Scientist: The target is a PASTA domain-containing protein from Micromonosporaceae: MTPVRRWRRLAIVLVAGLVISGCDQGSDVRPTMTVGQAAERTEEIVREAQAALAPGTELETDLDDTTPCDDPSDGGPPGRVFVEKHYKVVYPDGWPVNQALVVLAQYWEQRGYKVIKDLRSERNPQLAVESPNDGFRIGIEIYPRDSGRIDAFLVGSSPCIWENGTPPADT

The starting design is a 75-residue minibinder: MKEMKKRFKELRKLRKEGKLEEFFSEFRKFVKDYGDKFVYPELNPLSENSSPEYMHQYFEYIEKQYKRVFGEDDD

Backbone model:
Amino acid sequence: MTPVRRWRRLAIVLVAGLVISGCDQGSDVRPTMTVGQAAERTEEIVREAQAALAPGTELETDLDDTTPCDDPSDGGPPGRVFVEKHYKVVYPDGWPVNQALVVLAQYWEQRGYKVIKDLRSERNPQLAVESPNDGFRIGIEIYPRDSGRIDAFLVGSSPCIWENGTPPADT
Amino acid sequence: MKEMKKRFKELRKLRKEGKLEEFFSEFRKFVKDYGDKFVYPELNPLSENSSPEYMHQYFEYIEKQYKRVFGEDDD
Repeated sequence: MTPVRRWRRLAIVLVAGLVISGCDQGSDVRPTMTVGQAAERTEEIVREAQAALAPGTELETDLDDTTPCDDPSDGGPPGRVFVEKHYKVVYPDGWPVNQALVVLAQYWEQRGYKVIKDLRSERNPQLAVESPNDGFRIGIEIYPRDSGRIDAFLVGSSPCIWENGTPPADT
Repeated sequence: MKEMKKRFKELRKLRKEGKLEEFFSEFRKFVKDYGDKFVYPELNPLSENSSPEYMHQYFEYIEKQYKRVFGEDDD
């Protein structure tokens, strides 16, 4: 006769231990997103903006890089970076470049993006917006050149993330 | 644009020639006048206490954007 021991109390102790260890989420410093994941999301936002424009464009890489967020002299923890991807919008003759900024301004407003840079009245008009959900940023910049050519750029960036994927332990 | 480009080229020259006190002073003025044309709010802004190392890093960040902003190689 072997009595069934359905009351193995070790699980209760493990549950209590989990409660102790799971408390500090450091909500102001997050995400656990990797540099690669931030790059993919930045690319996605740029391609989404391109898709809202009239068809017929291609994107030419202008800048694809990571940049430190913090000034070392401020004494803050090192290791935060942001990802940025800047593309020249390559378009055929007759493509409506003069409407591109207005189209994107309306598109981003409809999606609930927050305006973070508004230089639309400048000689080189610029508009940049930020997603309220995840803090990713996307902008359009228009450069009328002396030659009469109008250059357009889509500029995307991530929020600051930890270069190694997680905050430093116990600071 | 023409004045901004001229001032940036002078900054390059000061930095290359090692005239760092003049470079830092003029670069702070440049960023105050024109920084919003190059920088999203992700970077910490320059301050009176910014280190020489950060000043160089900030300058190099703006340098990466020269062709997009000024188009010099295209024209």

Where do they meet?

Colleague: On target strands carrying Phe82, His86, Arg137, Glu141 and Tyr143, and on nearby loops, including an acidic one around Asp70. The binder uses its second and third helices and the loop between them. All structures and binding changes here come from a prediction model, not from measurement.

Scientist: Take the binder changes Glu42→Tyr/Asn44→Asp. Glu42 forms a salt bridge with target Arg137, and Asn44 a backbone hydrogen bond with target Cys69.

Colleague: Predicted affinity is about the same. Tyr42 trades the bridge for broader packing. Asp44 hydrogen-bonds to target Asp71's backbone but sits near like charges, so gains and losses may cancel.

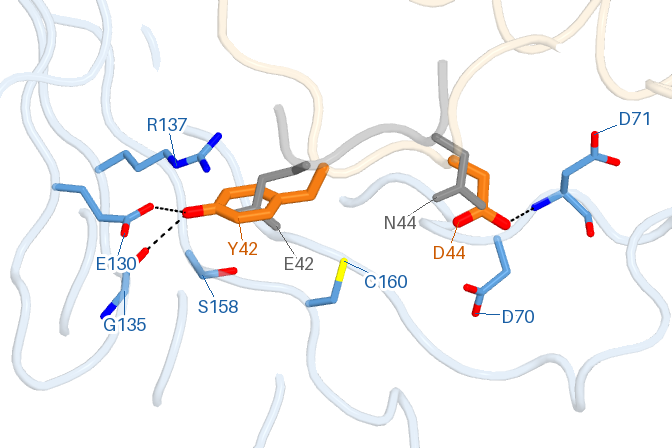
Glu42→Tyr/Asn44→Asp near target Asp70, Asp71 and Arg137, with old side chains gray, new ones orange and target residues blue. Only one of the repeated predictions is pictured each time, with dashes for its possible hydrogen bonds; the description keeps to bonds found in a majority of the models.

Scientist: And Glu42→Val/Asn44→Val, at the same loop positions?

Colleague: The predicted effect is again neutral, so the starting design stays. Val42 rests on target Phe82 and Arg137, while Val44 makes little contact. The salt bridge appears dispensable.

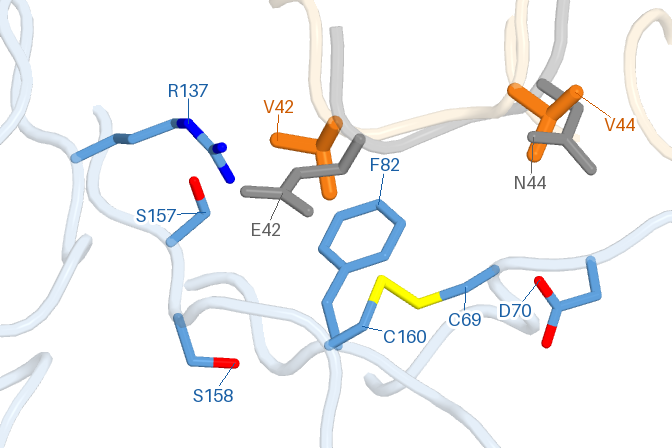
Glu42→Val/Asn44→Val near target Cys69, Phe82 and Arg137.

Scientist: What about Val69→Ile/Phe70→Leu in the third helix? Val69 makes a backbone hydrogen bond with target Arg145, which Phe70 only grazes.

Colleague: Predicted affinity falls. Ile69 keeps the bond and adds packing on target Tyr143, while binder Tyr40 leaves target Lys117. The contacts offer no clear explanation.

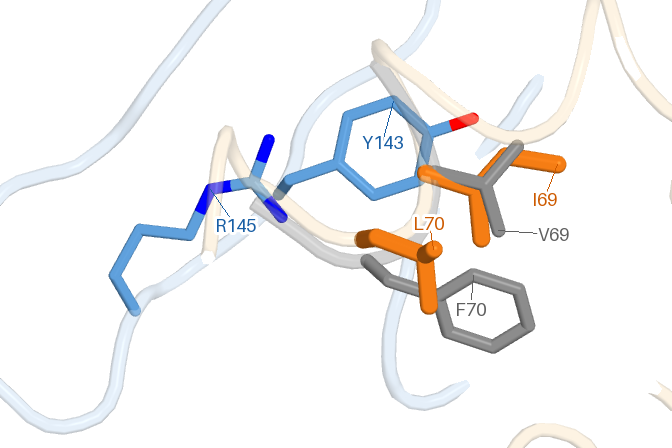
Val69→Ile/Phe70→Leu beside target Tyr143 and Arg145.

Scientist: Glu42→Ser/Lys64→Pro? Glu42 also packs against target Phe82 and Pro159, and Lys64 pairs with target Asp65.

Colleague: That is predicted to weaken binding. Ser42 retains only Phe82, and both salt bridges disappear. Proline may also distort the third helix.

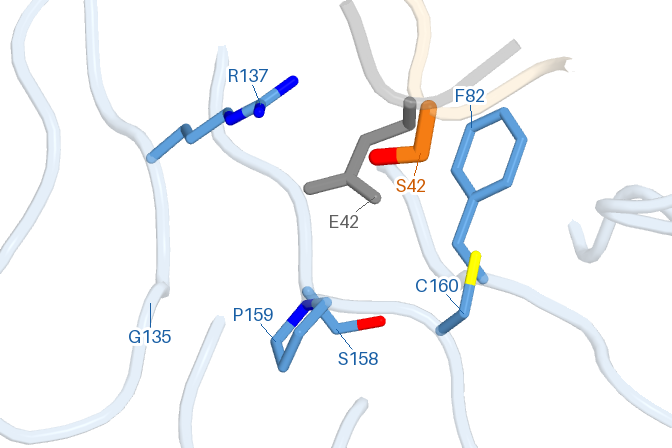
Glu42→Ser near target Phe82, Arg137 and Pro159.

Scientist: Asp36→Arg/Glu42→Pro? Asp36, in the second helix, has a backbone hydrogen bond with target Lys117, and Glu42 is the Arg137 partner.

Colleague: Predicted affinity rises, making this candidate the current lead. Arg36 keeps the bond and reaches target Leu119. Pro42 nestles against target Phe82, Arg137, Pro159 and Cys160, and binder Tyr40 gains a hydrogen bond to target His86. Proline may steady the loop, though either change could be responsible.

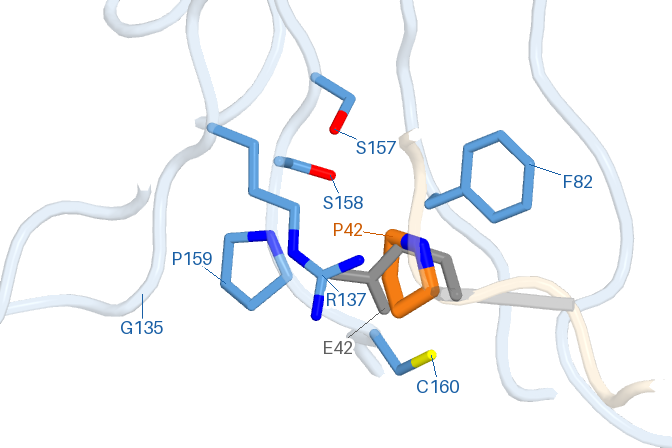
Glu42→Pro among target Phe82, Arg137, Pro159 and Cys160.

Scientist: From that lead, Arg68→Gln/Phe70→Ala? Arg68 bonds to target His86, pairs with Glu141 and lies against Tyr143 and Phe153. Phe70 is peripheral.

Colleague: Predicted affinity is far lower. Gln68 keeps the aromatic packing and hydrogen-bonds to target Asp62, but loses His86 and Glu141. Ala70 has no stable contact. The missing positive charge is a likely cause.

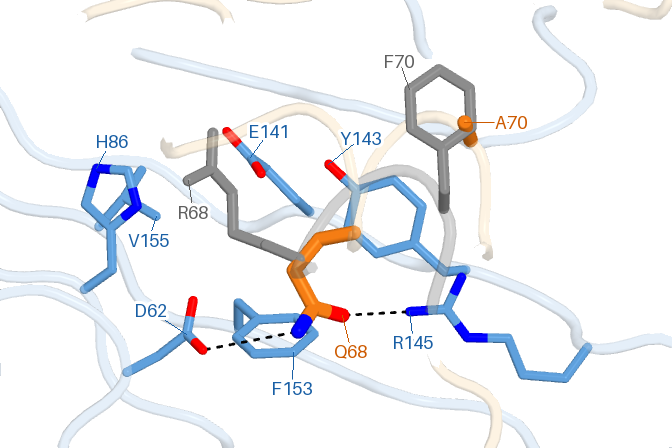
Arg68→Gln/Phe70→Ala near target His86, Glu141 and Arg145.

Scientist: Lys37→Glu/Leu43→Phe? Lys37 pairs with target Glu122, and Leu43 rests on target Phe82.

Colleague: The predicted effect is negative. Phe43 still meets Phe82, but the Glu122 bridge goes, as does binder Tyr40's bond to His86. An acid probably suits Glu122's neighborhood poorly.

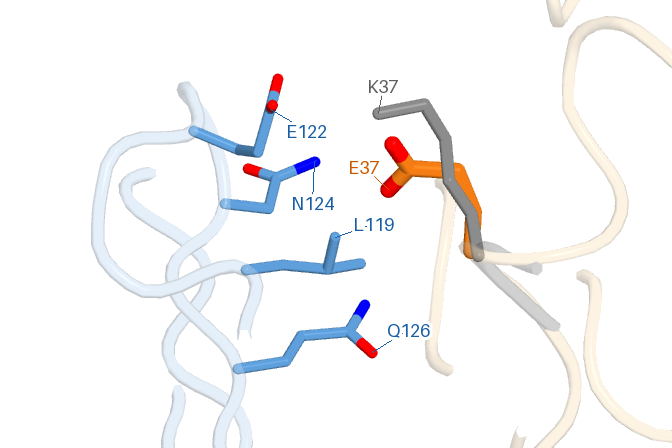
Lys37→Glu near target Glu122 and Gln126.

Scientist: Pro42→Leu/Arg68→Asn replaces the ring against target Phe82 and the partner of target Glu141. What happens?

Colleague: Predicted affinity falls sharply, and the binder has no reliable placement from which to read contacts. Short, neutral asparagine plausibly cannot do arginine's job, although Leu42 may contribute.

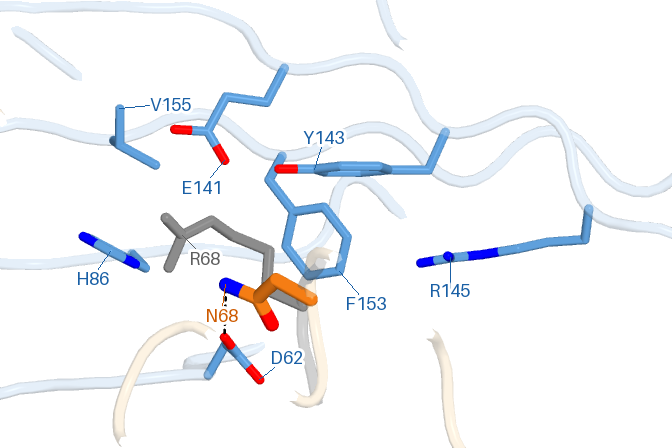
Arg68→Asn with target His86, Glu141 and Tyr143.

Scientist: Ser47→Glu/Gly71→Thr? These loop residues only brush target Asp74 and Arg145, respectively.

Colleague: They are predicted to weaken binding greatly. Glu47 finds no lasting partner, Thr71 packs on Arg145, and binder Tyr40 shifts from His86 to Glu141. Charge repulsion or lost glycine flexibility might matter, but the contacts leave the size of the drop unexplained.

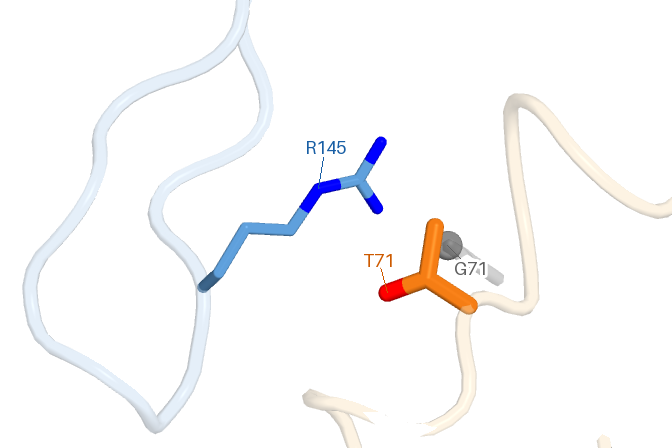
Gly71→Thr beside target Arg145.

Scientist: Pro42→Lys/Asn44→Asp? Pro42 sits against target Arg137 and its nonpolar neighbors, and Asn44 bonds to target Cys69.

Colleague: Predicted affinity is lower. Lys42 keeps only Arg137, a like charge, while Asp44 swaps Cys69 for target Asp71 and approaches acidic Asp74. Asp44 appeared earlier in a neutral pair, so lysine is the likelier cause.

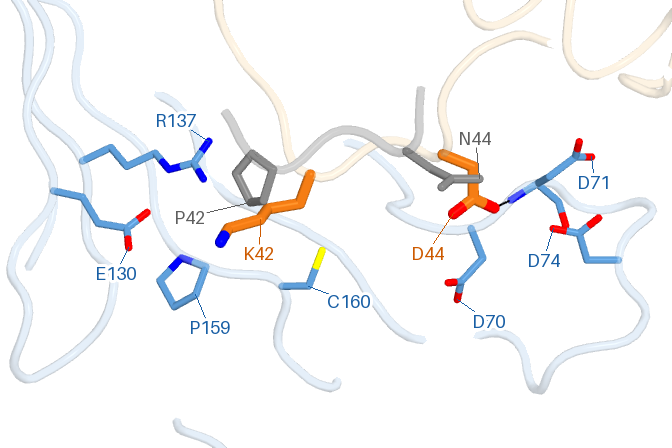
Pro42→Lys/Asn44→Asp near target Asp71, Asp74 and Arg137.

Scientist: Asn49→Asp/Arg68→Ala? Asn49 skims target Ser73 and Asp74, while Arg68 holds His86 and Glu141.

Colleague: The predicted effect is strongly negative, with no dependable bound arrangement. Alanine removes arginine's charge and reach, which probably matters most, though Asp49 also adds an acid near an acidic loop.

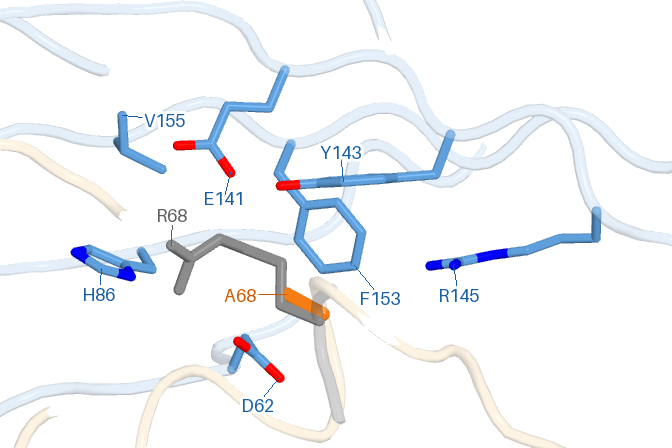
Arg68→Ala with target His86, Glu141 and Phe153.

Scientist: Val39→Ile/Pro41→Ser? Val39 makes a backbone hydrogen bond with target Lys117. Pro41 makes one with Arg137 and packs on Phe82 and Ser157.

Colleague: Predicted affinity is higher, and this becomes the current lead. Both bonds and the Phe82 packing persist. Elsewhere, binder Asn44 bonds to target Asp70, binder Tyr54 bonds to Cys69's backbone, and binder Glu53 meets target Pro72. The pair may let the binder settle better against the acidic loop.

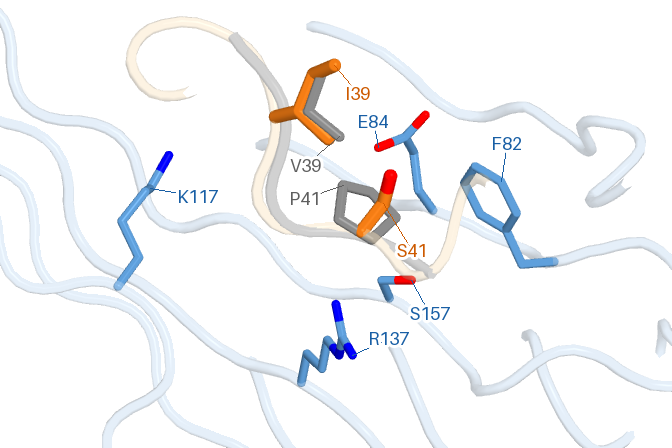
Val39→Ile/Pro41→Ser near target Phe82, Lys117 and Arg137.

Scientist: On that design, Tyr40→Phe/Leu43→Phe? Tyr40 hydrogen-bonds to target His86 and Gly156's backbone, and Leu43 touches Phe82.

Colleague: Predicted affinity falls. Phe40 keeps much of the packing but loses both bonds, suggesting that the hydroxyl matters. Phe43 adds target Thr67, but it features in both weaker pairs containing it and could share the blame.

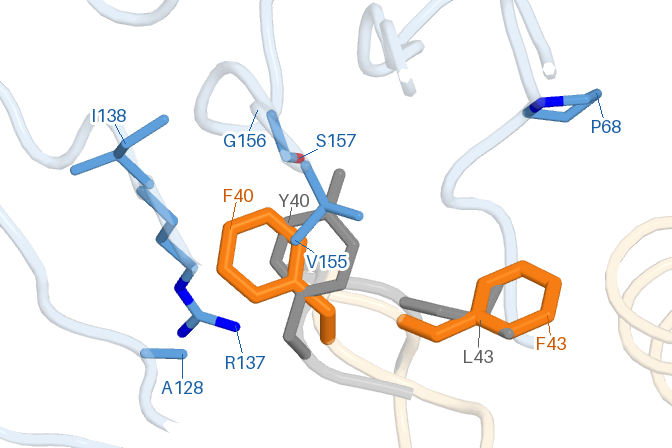
Tyr40→Phe/Leu43→Phe near target Arg137, Val155 and Gly156.

Scientist: Lys37→Arg/Arg68→Lys? The existing residues pair with target Glu122 and Glu141, respectively.

Colleague: This candidate is predicted to weaken binding. Both salt bridges survive, but binder Tyr40 moves from His86 to Glu141. Charge alone seems insufficient, and arginine's flat, branched tip may fit better at 68.

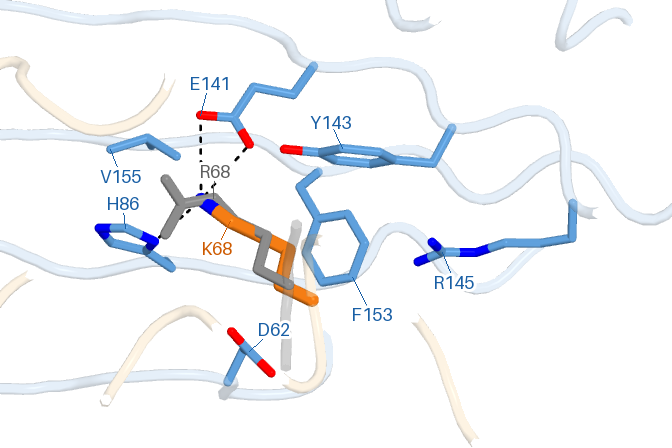
Arg68→Lys near target His86, Glu141 and Tyr143.

Scientist: Ser41→Gly/Glu53→Gly? Ser41 contacts target Phe82 and Arg137, and Glu53 leans on target Pro72.

Colleague: Predicted affinity is lower. Both glycines largely lose contact, and binder Tyr40 lets go of His86. The added flexibility may loosen both the loop and the third helix.

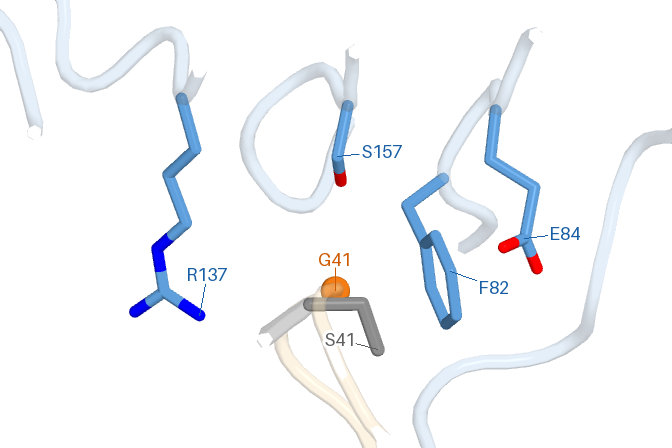
Ser41→Gly near target Phe82, Arg137 and Ser157.

Scientist: Pro42→Trp/Gln57→Leu? Pro42 occupies the patch by target Phe82 and Pro159, and Gln57 lightly touches target Pro68.

Colleague: The predicted effect is negative. Trp42 spreads to target Glu130 and Gly135, and Leu57 packs on Pro68, but binder Tyr54 loses its bond to Cys69. The extra bulk may disturb the fit.

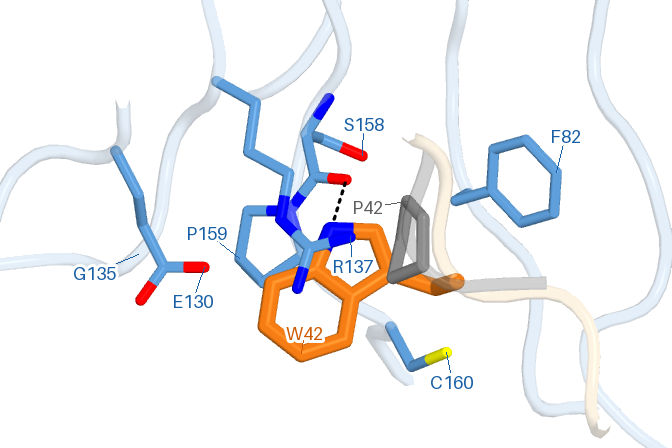
Pro42→Trp among target Phe82, Glu130, Arg137 and Pro159.

Scientist: Which design is best overall?

Colleague: The one carrying Asp36→Arg/Val39→Ile/Pro41→Ser/Glu42→Pro. Its predicted affinity is far higher than the starting design's, and its interface is modelled with confidence.

Its sequence is: MKEMKKRFKELRKLRKEGKLEEFFSEFRKFVKDYGRKFIYSPLNPLSENSSPEYMHQYFEYIEKQYKRVFGEDDD

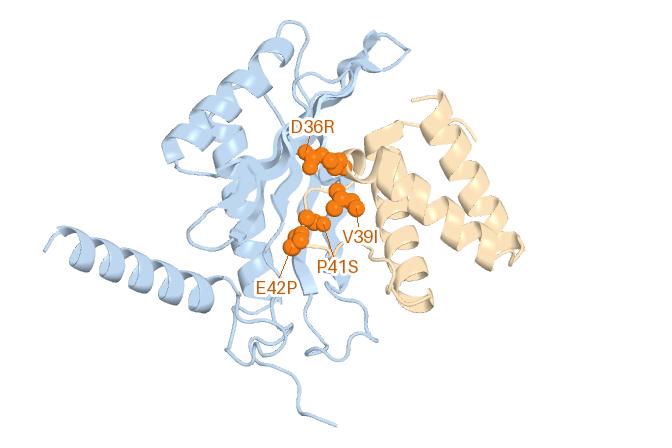
The final complex, with the target pale blue, the binder pale orange and changed side chains as orange spheres.

Scientist: So what does this target want from a binder?

Colleague: The predictions favor arginine at binder position 68, reaching target His86 and Glu141, and tyrosine at 40, bonding to His86 and Gly156. Around target Phe82, they favor serine at 41, compact proline at 42 and leucine at 43, accompanied by Arg36 and Ile39 along target Lys117. The best design also keeps positive residues at 37 and 64 for target Glu122 and Asp65, Tyr61 against target Glu84, and Asn44 and Tyr54 on the acidic loop.

They argue against neutral residues at 68, lysine or tryptophan replacing Pro42, and proline or glycine within the third helix. Because the changes come in pairs, each individual preference remains an inference.